Biochemist: A methionine sits in a largely hydrophobic loop of our target, an ASCH domain-containing protein, and a 91-residue minibinder is modelled against it.

The target sequence is: MKGLLIRSPWIDLILEGKKTWEIRGSNTKKRGRIGLIKSGSGIVYGTVNIVESKELTLDEYKNGSHLHCVSSEDTIQLPYKKTYAWVLDNPIIYDTPIPYQHPMGAVIWVDLSKALNIK

The starting binder is: QSDKALKMHRALLKSGYKLISIKSVPSENSSSIRYIRLYYKYRDSDGDDEYIYLQFDENNPDSDNAKLYYSEDGDDSYDKIDFDEAYELLQ

Folding the sequences together gives this model.
Amino acid sequence: MKGLLIRSPWIDLILEGKKTWEIRGSNTKKRGRIGLIKSGSGIVYGTVNIVESKELTLDEYKNGSHLHCVSSEDTIQLPYKKTYAWVLDNPIIYDTPIPYQHPMGAVIWVDLSKALNIK
Amino acid sequence: QSDKALKMHRALLKSGYKLISIKSVPSENSSSIRYIRLYYKYRDSDGDDEYIYLQFDENNPDSDNAKLYYSEDGDDSYDKIDFDEAYELLQ
Repeated sequence: MKGLLIRSPWIDLILEGKKTWEIRGSNTKKRGRIGLIKSGSGIVYGTVNIVESKELTLDEYKNGSHLHCVSSEDTIQLPYKKTYAWVLDNPIIYDTPIPYQHPMGAVIWVDLSKALNIK
Repeated sequence: QSDKALKMHRALLKSGYKLISIKSVPSENSSSIRYIRLYYKYRDSDGDDEYIYLQFDENNPDSDNAKLYYSEDGDDSYDKIDFDEAYELLQ
């Protein structure tokens, strides 16, 4: 399973099911269940399912405020040259958050299959 | 002097990134301004590749203007990522 590094408050909104669009400047081909890592914590707080990655027009970005949770005042322009919604569903919050050992070289995606098996 | 680009270059190499190409490119905003881009590849323990380029001013390489960009595929558009956060993760 891959883990995605995300800052507060965005990770909390995803885990609560309030944020279903993760806004990024690039496409992802990753699909299925991923771990959610709070940036700077060294801890996996839960999982979510990536359903699709779609490039947004400005109108789609403006109309998606209830999905990406950026306030409508801050959606005047696209945040990236190419703006993508990574579409998420079915979040799971762990009852006990899981520490992981951060592998050298990981800056966006973390391979959790190995990082969780370290003594 | 600021050596932000050099420190990031060393951190990337130390963390297992391999330098795969070096390019000089014009700025999109001005054809008279040029950047150096160092392109790197990292292969994780699952065998998946991650791509980074480090960009800095060709004529002022020791400035605080160094920037870091990420791509999942290396051929797609790169996403600008937080330089200081990436540097801390590579320590």

Structural biologist: All structures and binding effects here are computed rather than measured. That target loop includes Met104, Gly105, Val107 and Ile108. Elsewhere, the binder's acidic residues meet target lysines and an arginine.

Biochemist: Is predicted binding worse or better with Leu90Met, in the binder's second helix?

Structural biologist: Neither; about the same. Leucine rests against the target's Gly105 and Val107, while methionine only grazes Met104 and Val107, so close packing here seems dispensable. The starting design remains the current lead.

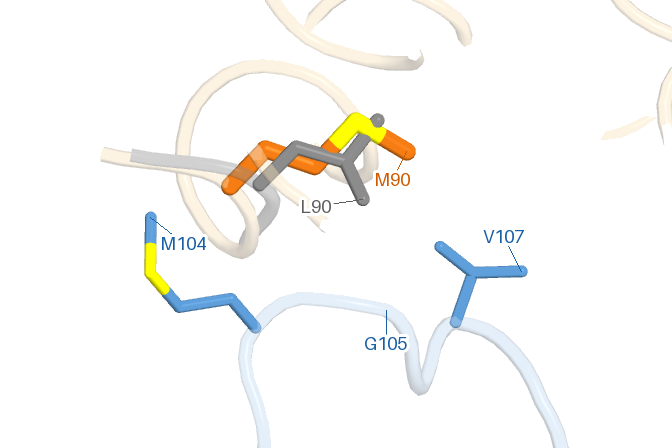
Leu90Met, with the old side chain gray, the new one orange, and target Met104, Gly105 and Val107 blue. The close-ups each come from a single predicted structure, whose polar contacts are dashed; some don't hold up in repeat predictions, and the text doesn't count them.

Biochemist: What happens to predicted affinity with Tyr70Arg, in the fourth strand?

Structural biologist: It falls. Both side chains touch the target's Ile108, but arginine brings positive charge near its Lys30. Repulsion is a plausible cause, and tyrosine stays.

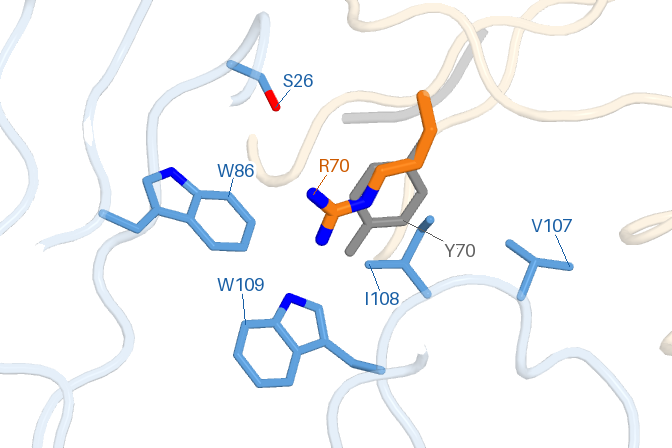
Tyr70Arg beside target Val107, Ile108 and Trp109.

Biochemist: Is the loop change Tyr17Gln deleterious?

Structural biologist: No, it is predicted to be neutral. Glutamine keeps the hydrogen bond to the target's Gly105 backbone but loses the packing there, suggesting the ring adds little. Neutral changes are not carried forward.

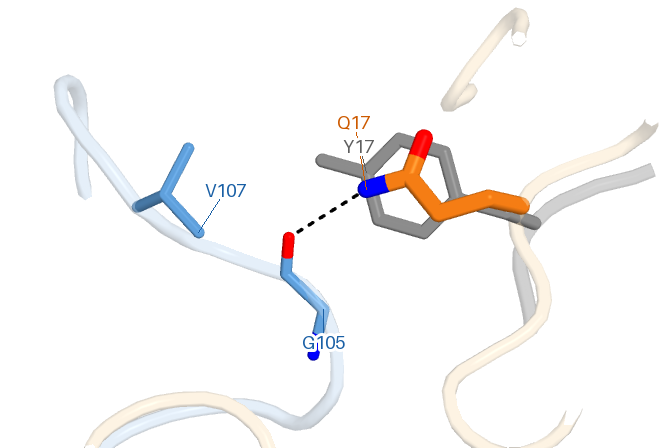
Tyr17Gln near target Gly105 and Val107.

Biochemist: My colleague thinks Asp82Trp binds more poorly than the current lead. Does it?

Structural biologist: No, predicted binding is comparable. This loop residue trades a salt bridge with the target's Arg7 for packing against it, while binder Asp79 gains a salt bridge to target Arg24. Gains and losses may cancel.

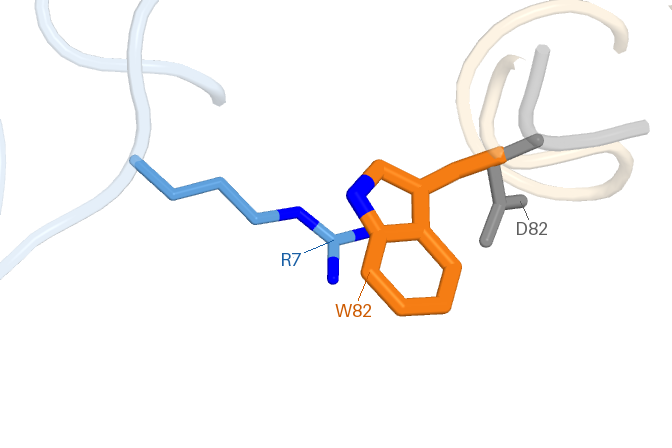
Asp82Trp beside target Arg7.

Biochemist: Does Glu28Ser, in a loop, make binding worse or better?

Structural biologist: Neither, in the prediction. The salt bridge to the target's Lys81 disappears and serine finds no lasting partner, so that pairing appears to matter little.

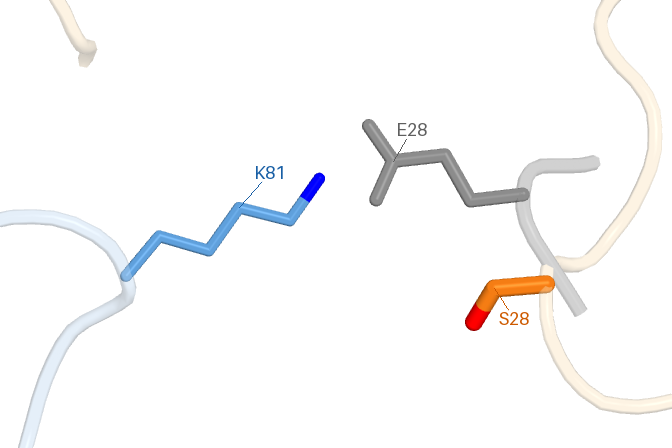
Glu28Ser with target Lys81.

Biochemist: Describe the effect of Ser45Thr.

Structural biologist: Predicted affinity holds steady. Threonine still leans on the target's Lys114 but loses serine's hydrogen bond to Asp111, which this binder loop can apparently spare.

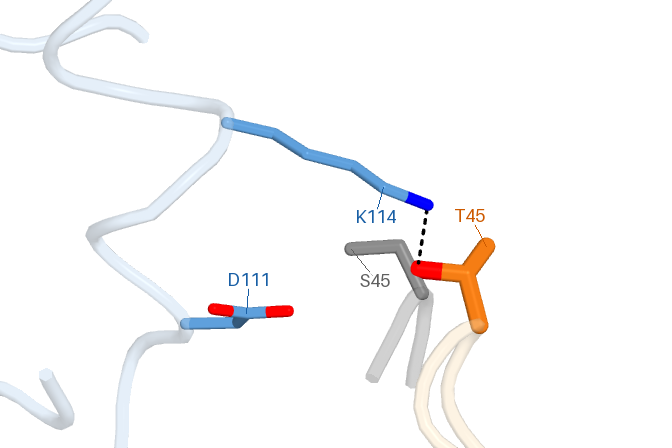
Ser45Thr near target Asp111 and Lys114.

Biochemist: Is Ala86Met, in the second helix, deleterious?

Structural biologist: Yes, severely so in the prediction. Alanine just brushes the target's Val107. Methionine presses against it, but binder Leu90 loses its own contact with that valine, and binder Glu85 loses its hydrogen bond to target Ser39. The extra bulk probably unseats the helix, and alanine stays.

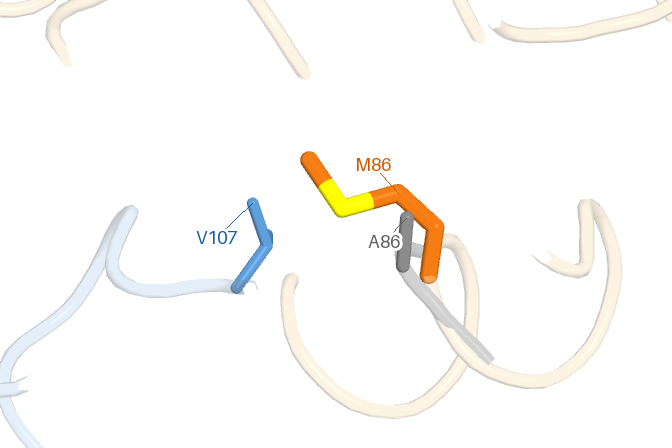
Ala86Met beside target Val107.

Biochemist: Does Glu28Gln weaken binding, as my colleague suspects?

Structural biologist: No, modelled binding is comparable. Glutamine replaces the salt bridge with a glancing contact to the target's Lys81. As with serine, the charge looks optional.

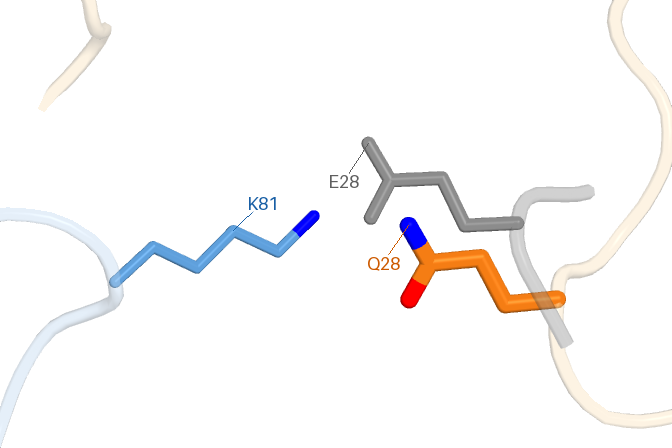
Glu28Gln with target Lys81.

Biochemist: Is binding worse or better with Asp46Ser?

Structural biologist: Better, as predicted, and this becomes the current lead. The loop aspartate forms a salt bridge with the target's Lys2 but sits near its negatively charged Asp111. Serine gives up Lys2, keeps the backbone hydrogen bond to Asp111, and adds side-chain hydrogen bonds to Asp111 and Ser113. Replacing repulsion with hydrogen bonding likely outweighs the lost bridge.

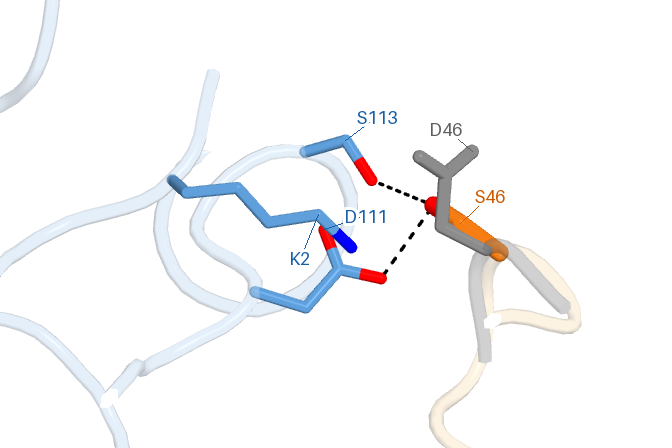
Asp46Ser among target Lys2, Asp111 and Ser113.

Biochemist: How does predicted affinity respond to Glu50Leu, in the third strand?

Structural biologist: It falls sharply, so glutamate stays. Glutamate skims the target's Trp109, whereas leucine skims Gly105. Binder Tyr70 and Glu72 now lie against Trp109, and binder Ser46 loses its bond to target Ser113. The interface may shift, but these contacts don't explain so large a loss.

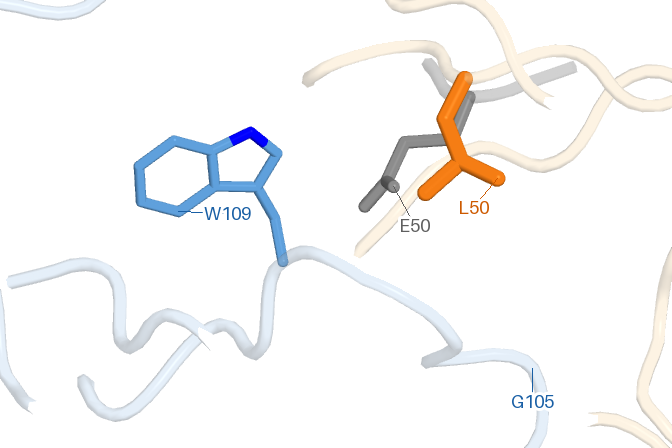
Glu50Leu with target Gly105 and Trp109.

Biochemist: Does Tyr42Phe, in the second strand, harm binding?

Structural biologist: No, the prediction is neutral. Both rings cover the target's Gly105, and phenylalanine also reaches Met104, while binder Ser15 loses its contact with that methionine. The hydroxyl seems unnecessary.

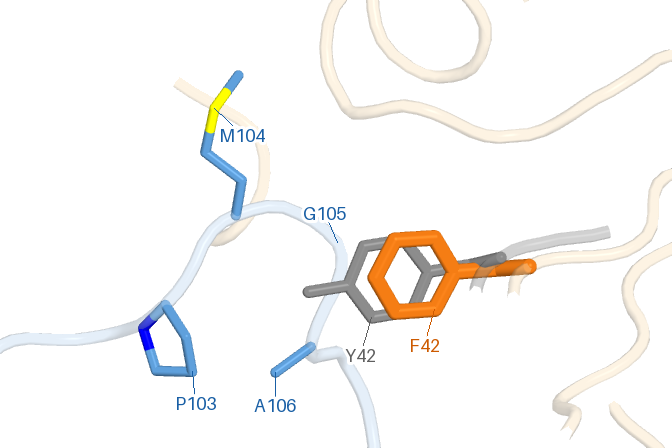
Tyr42Phe near target Met104 and Gly105.

Biochemist: My colleague expects poorer binding from Leu89Lys, in the second helix. Do the predictions agree?

Structural biologist: Yes, predicted binding is weaker, and leucine stays. Lysine retains the contacts with the target's Leu5 and Val107, and the position gains hydrogen bonds to His102 and the Val107 backbone. These may not repay the cost of stripping water from a charge among hydrophobic groups.

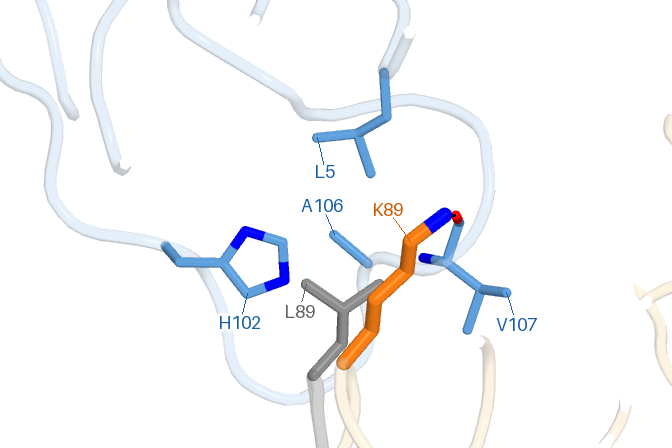
Leu89Lys among target Leu5, His102 and Val107.

Biochemist: Is the loop change Ile81Tyr worse or better for binding?

Structural biologist: Far worse, by the prediction, so isoleucine stays. In the current lead it lightly touches the target's Val107 and Ile108. Tyrosine packs against both and hydrogen-bonds to the Val107 backbone. However, binder Ser15 loses contact with target Met104, and binder Ser46 and Glu72 lose hydrogen bonds to target Ser113 and Trp109, respectively. Making room for the ring may disturb the wider fit.

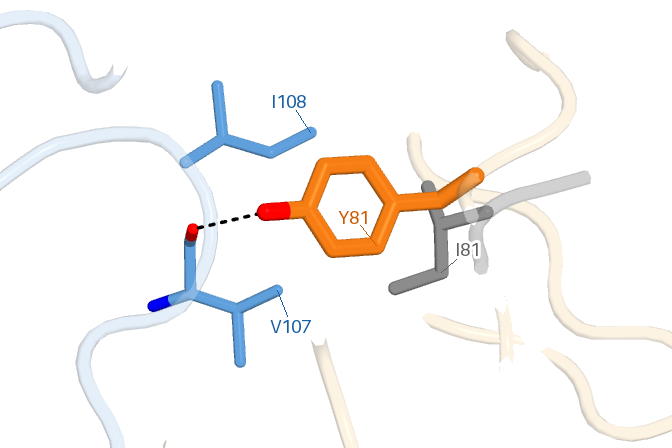
Ile81Tyr beside target Val107 and Ile108.

Biochemist: Describe what Ser45Asp does to affinity.

Structural biologist: Predicted affinity hardly moves. Like threonine, aspartate keeps contact with the target's Lys114 and loses the hydrogen bond to Asp111. An acid is tolerated here, perhaps because that lysine is close.

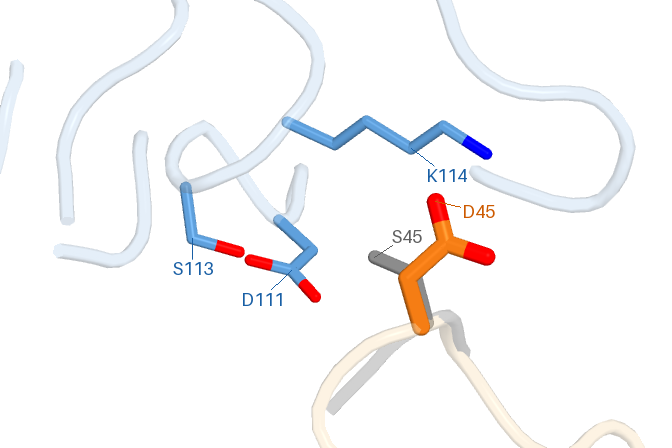
Ser45Asp near target Asp111, Ser113 and Lys114.

Biochemist: Is Asp79Gly, in a loop, deleterious?

Structural biologist: No, it is predicted to be advantageous, and it joins Asp46Ser in the current lead. Aspartate lies against the target's Gly25 and Ser26 and hydrogen-bonds to Ser26, whereas glycine scarcely reaches either. Binder Glu50 gains packing against target Trp109, while binder Glu72 loses its hydrogen bond to that tryptophan. Glycine's backbone freedom may help the loop settle, though the contacts alone don't explain the gain.

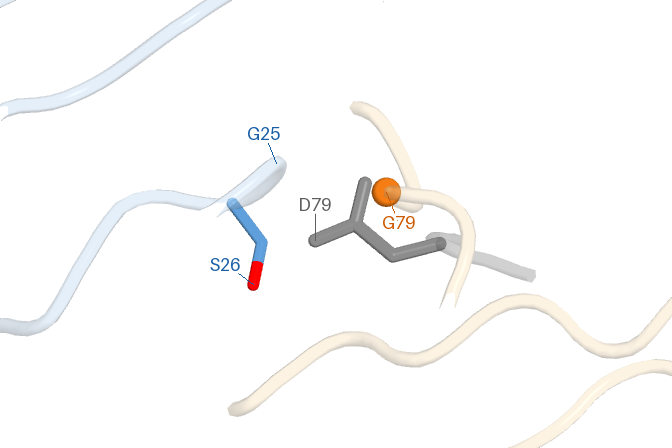
Asp79Gly beside target Gly25 and Ser26.

Biochemist: On this new background, does Tyr42Phe bind more poorly, as my colleague thinks?

Structural biologist: No, predicted binding is comparable, as in the earlier step. Phenylalanine keeps contact with the target's Gly105 and adds Met104, while binder Ser15 loses its packing and its hydrogen bond to that methionine's backbone. It looks like an even trade.

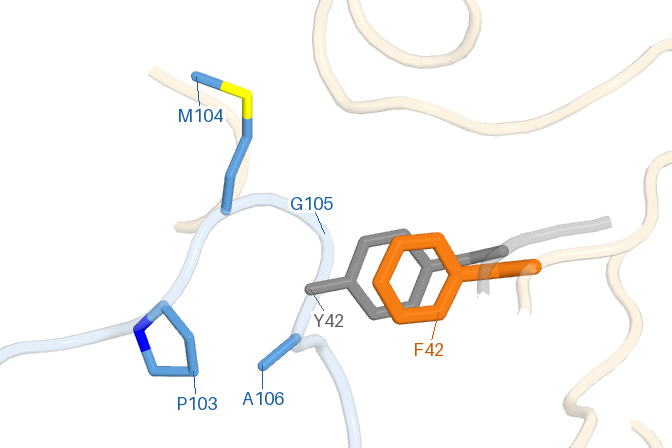
Tyr42Phe with target Pro103, Met104, Gly105 and Ala106.

Biochemist: Which design is best overall?

Structural biologist: The one carrying Asp46Ser and Asp79Gly. It is predicted to bind far better than the start, and its interface is modelled with confidence.

Its sequence is: QSDKALKMHRALLKSGYKLISIKSVPSENSSSIRYIRLYYKYRDSSGDDEYIYLQFDENNPDSDNAKLYYSEDGDDSYGKIDFDEAYELLQ

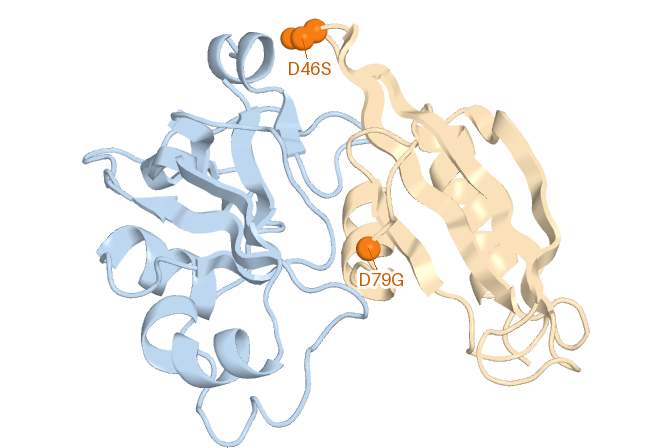
The whole final complex, with the target pale blue, the binder pale orange, and the Asp46Ser and Asp79Gly positions as orange spheres.

Biochemist: So what does this target want from a binder?

Structural biologist: The predictions favor a close, uncrowded hydrophobic fit around the target's Val107 and Ile108, supplied by binder Tyr70, Ile81, Ala86, Leu89 and Leu90. Binder Ser15, Tyr17 and Tyr42 cover target Met104 and Gly105. Binder acids pair with target Lys2, Arg7, Lys29 and Lys30, although the salt bridges from binder positions 28 and 82 look replaceable. Positions 17, 42, 45 and 90 also tolerate the substitutions tried.

The predictions further favor a small, neutral hydrogen-bonding side chain at binder position 46, facing target Asp111 and Ser113, along with glycine at 79 and glutamate over leucine at 50. They disfavor positive charge at 70 or 89 and extra bulk at 81 or 86, even where the new side chain makes more contacts of its own.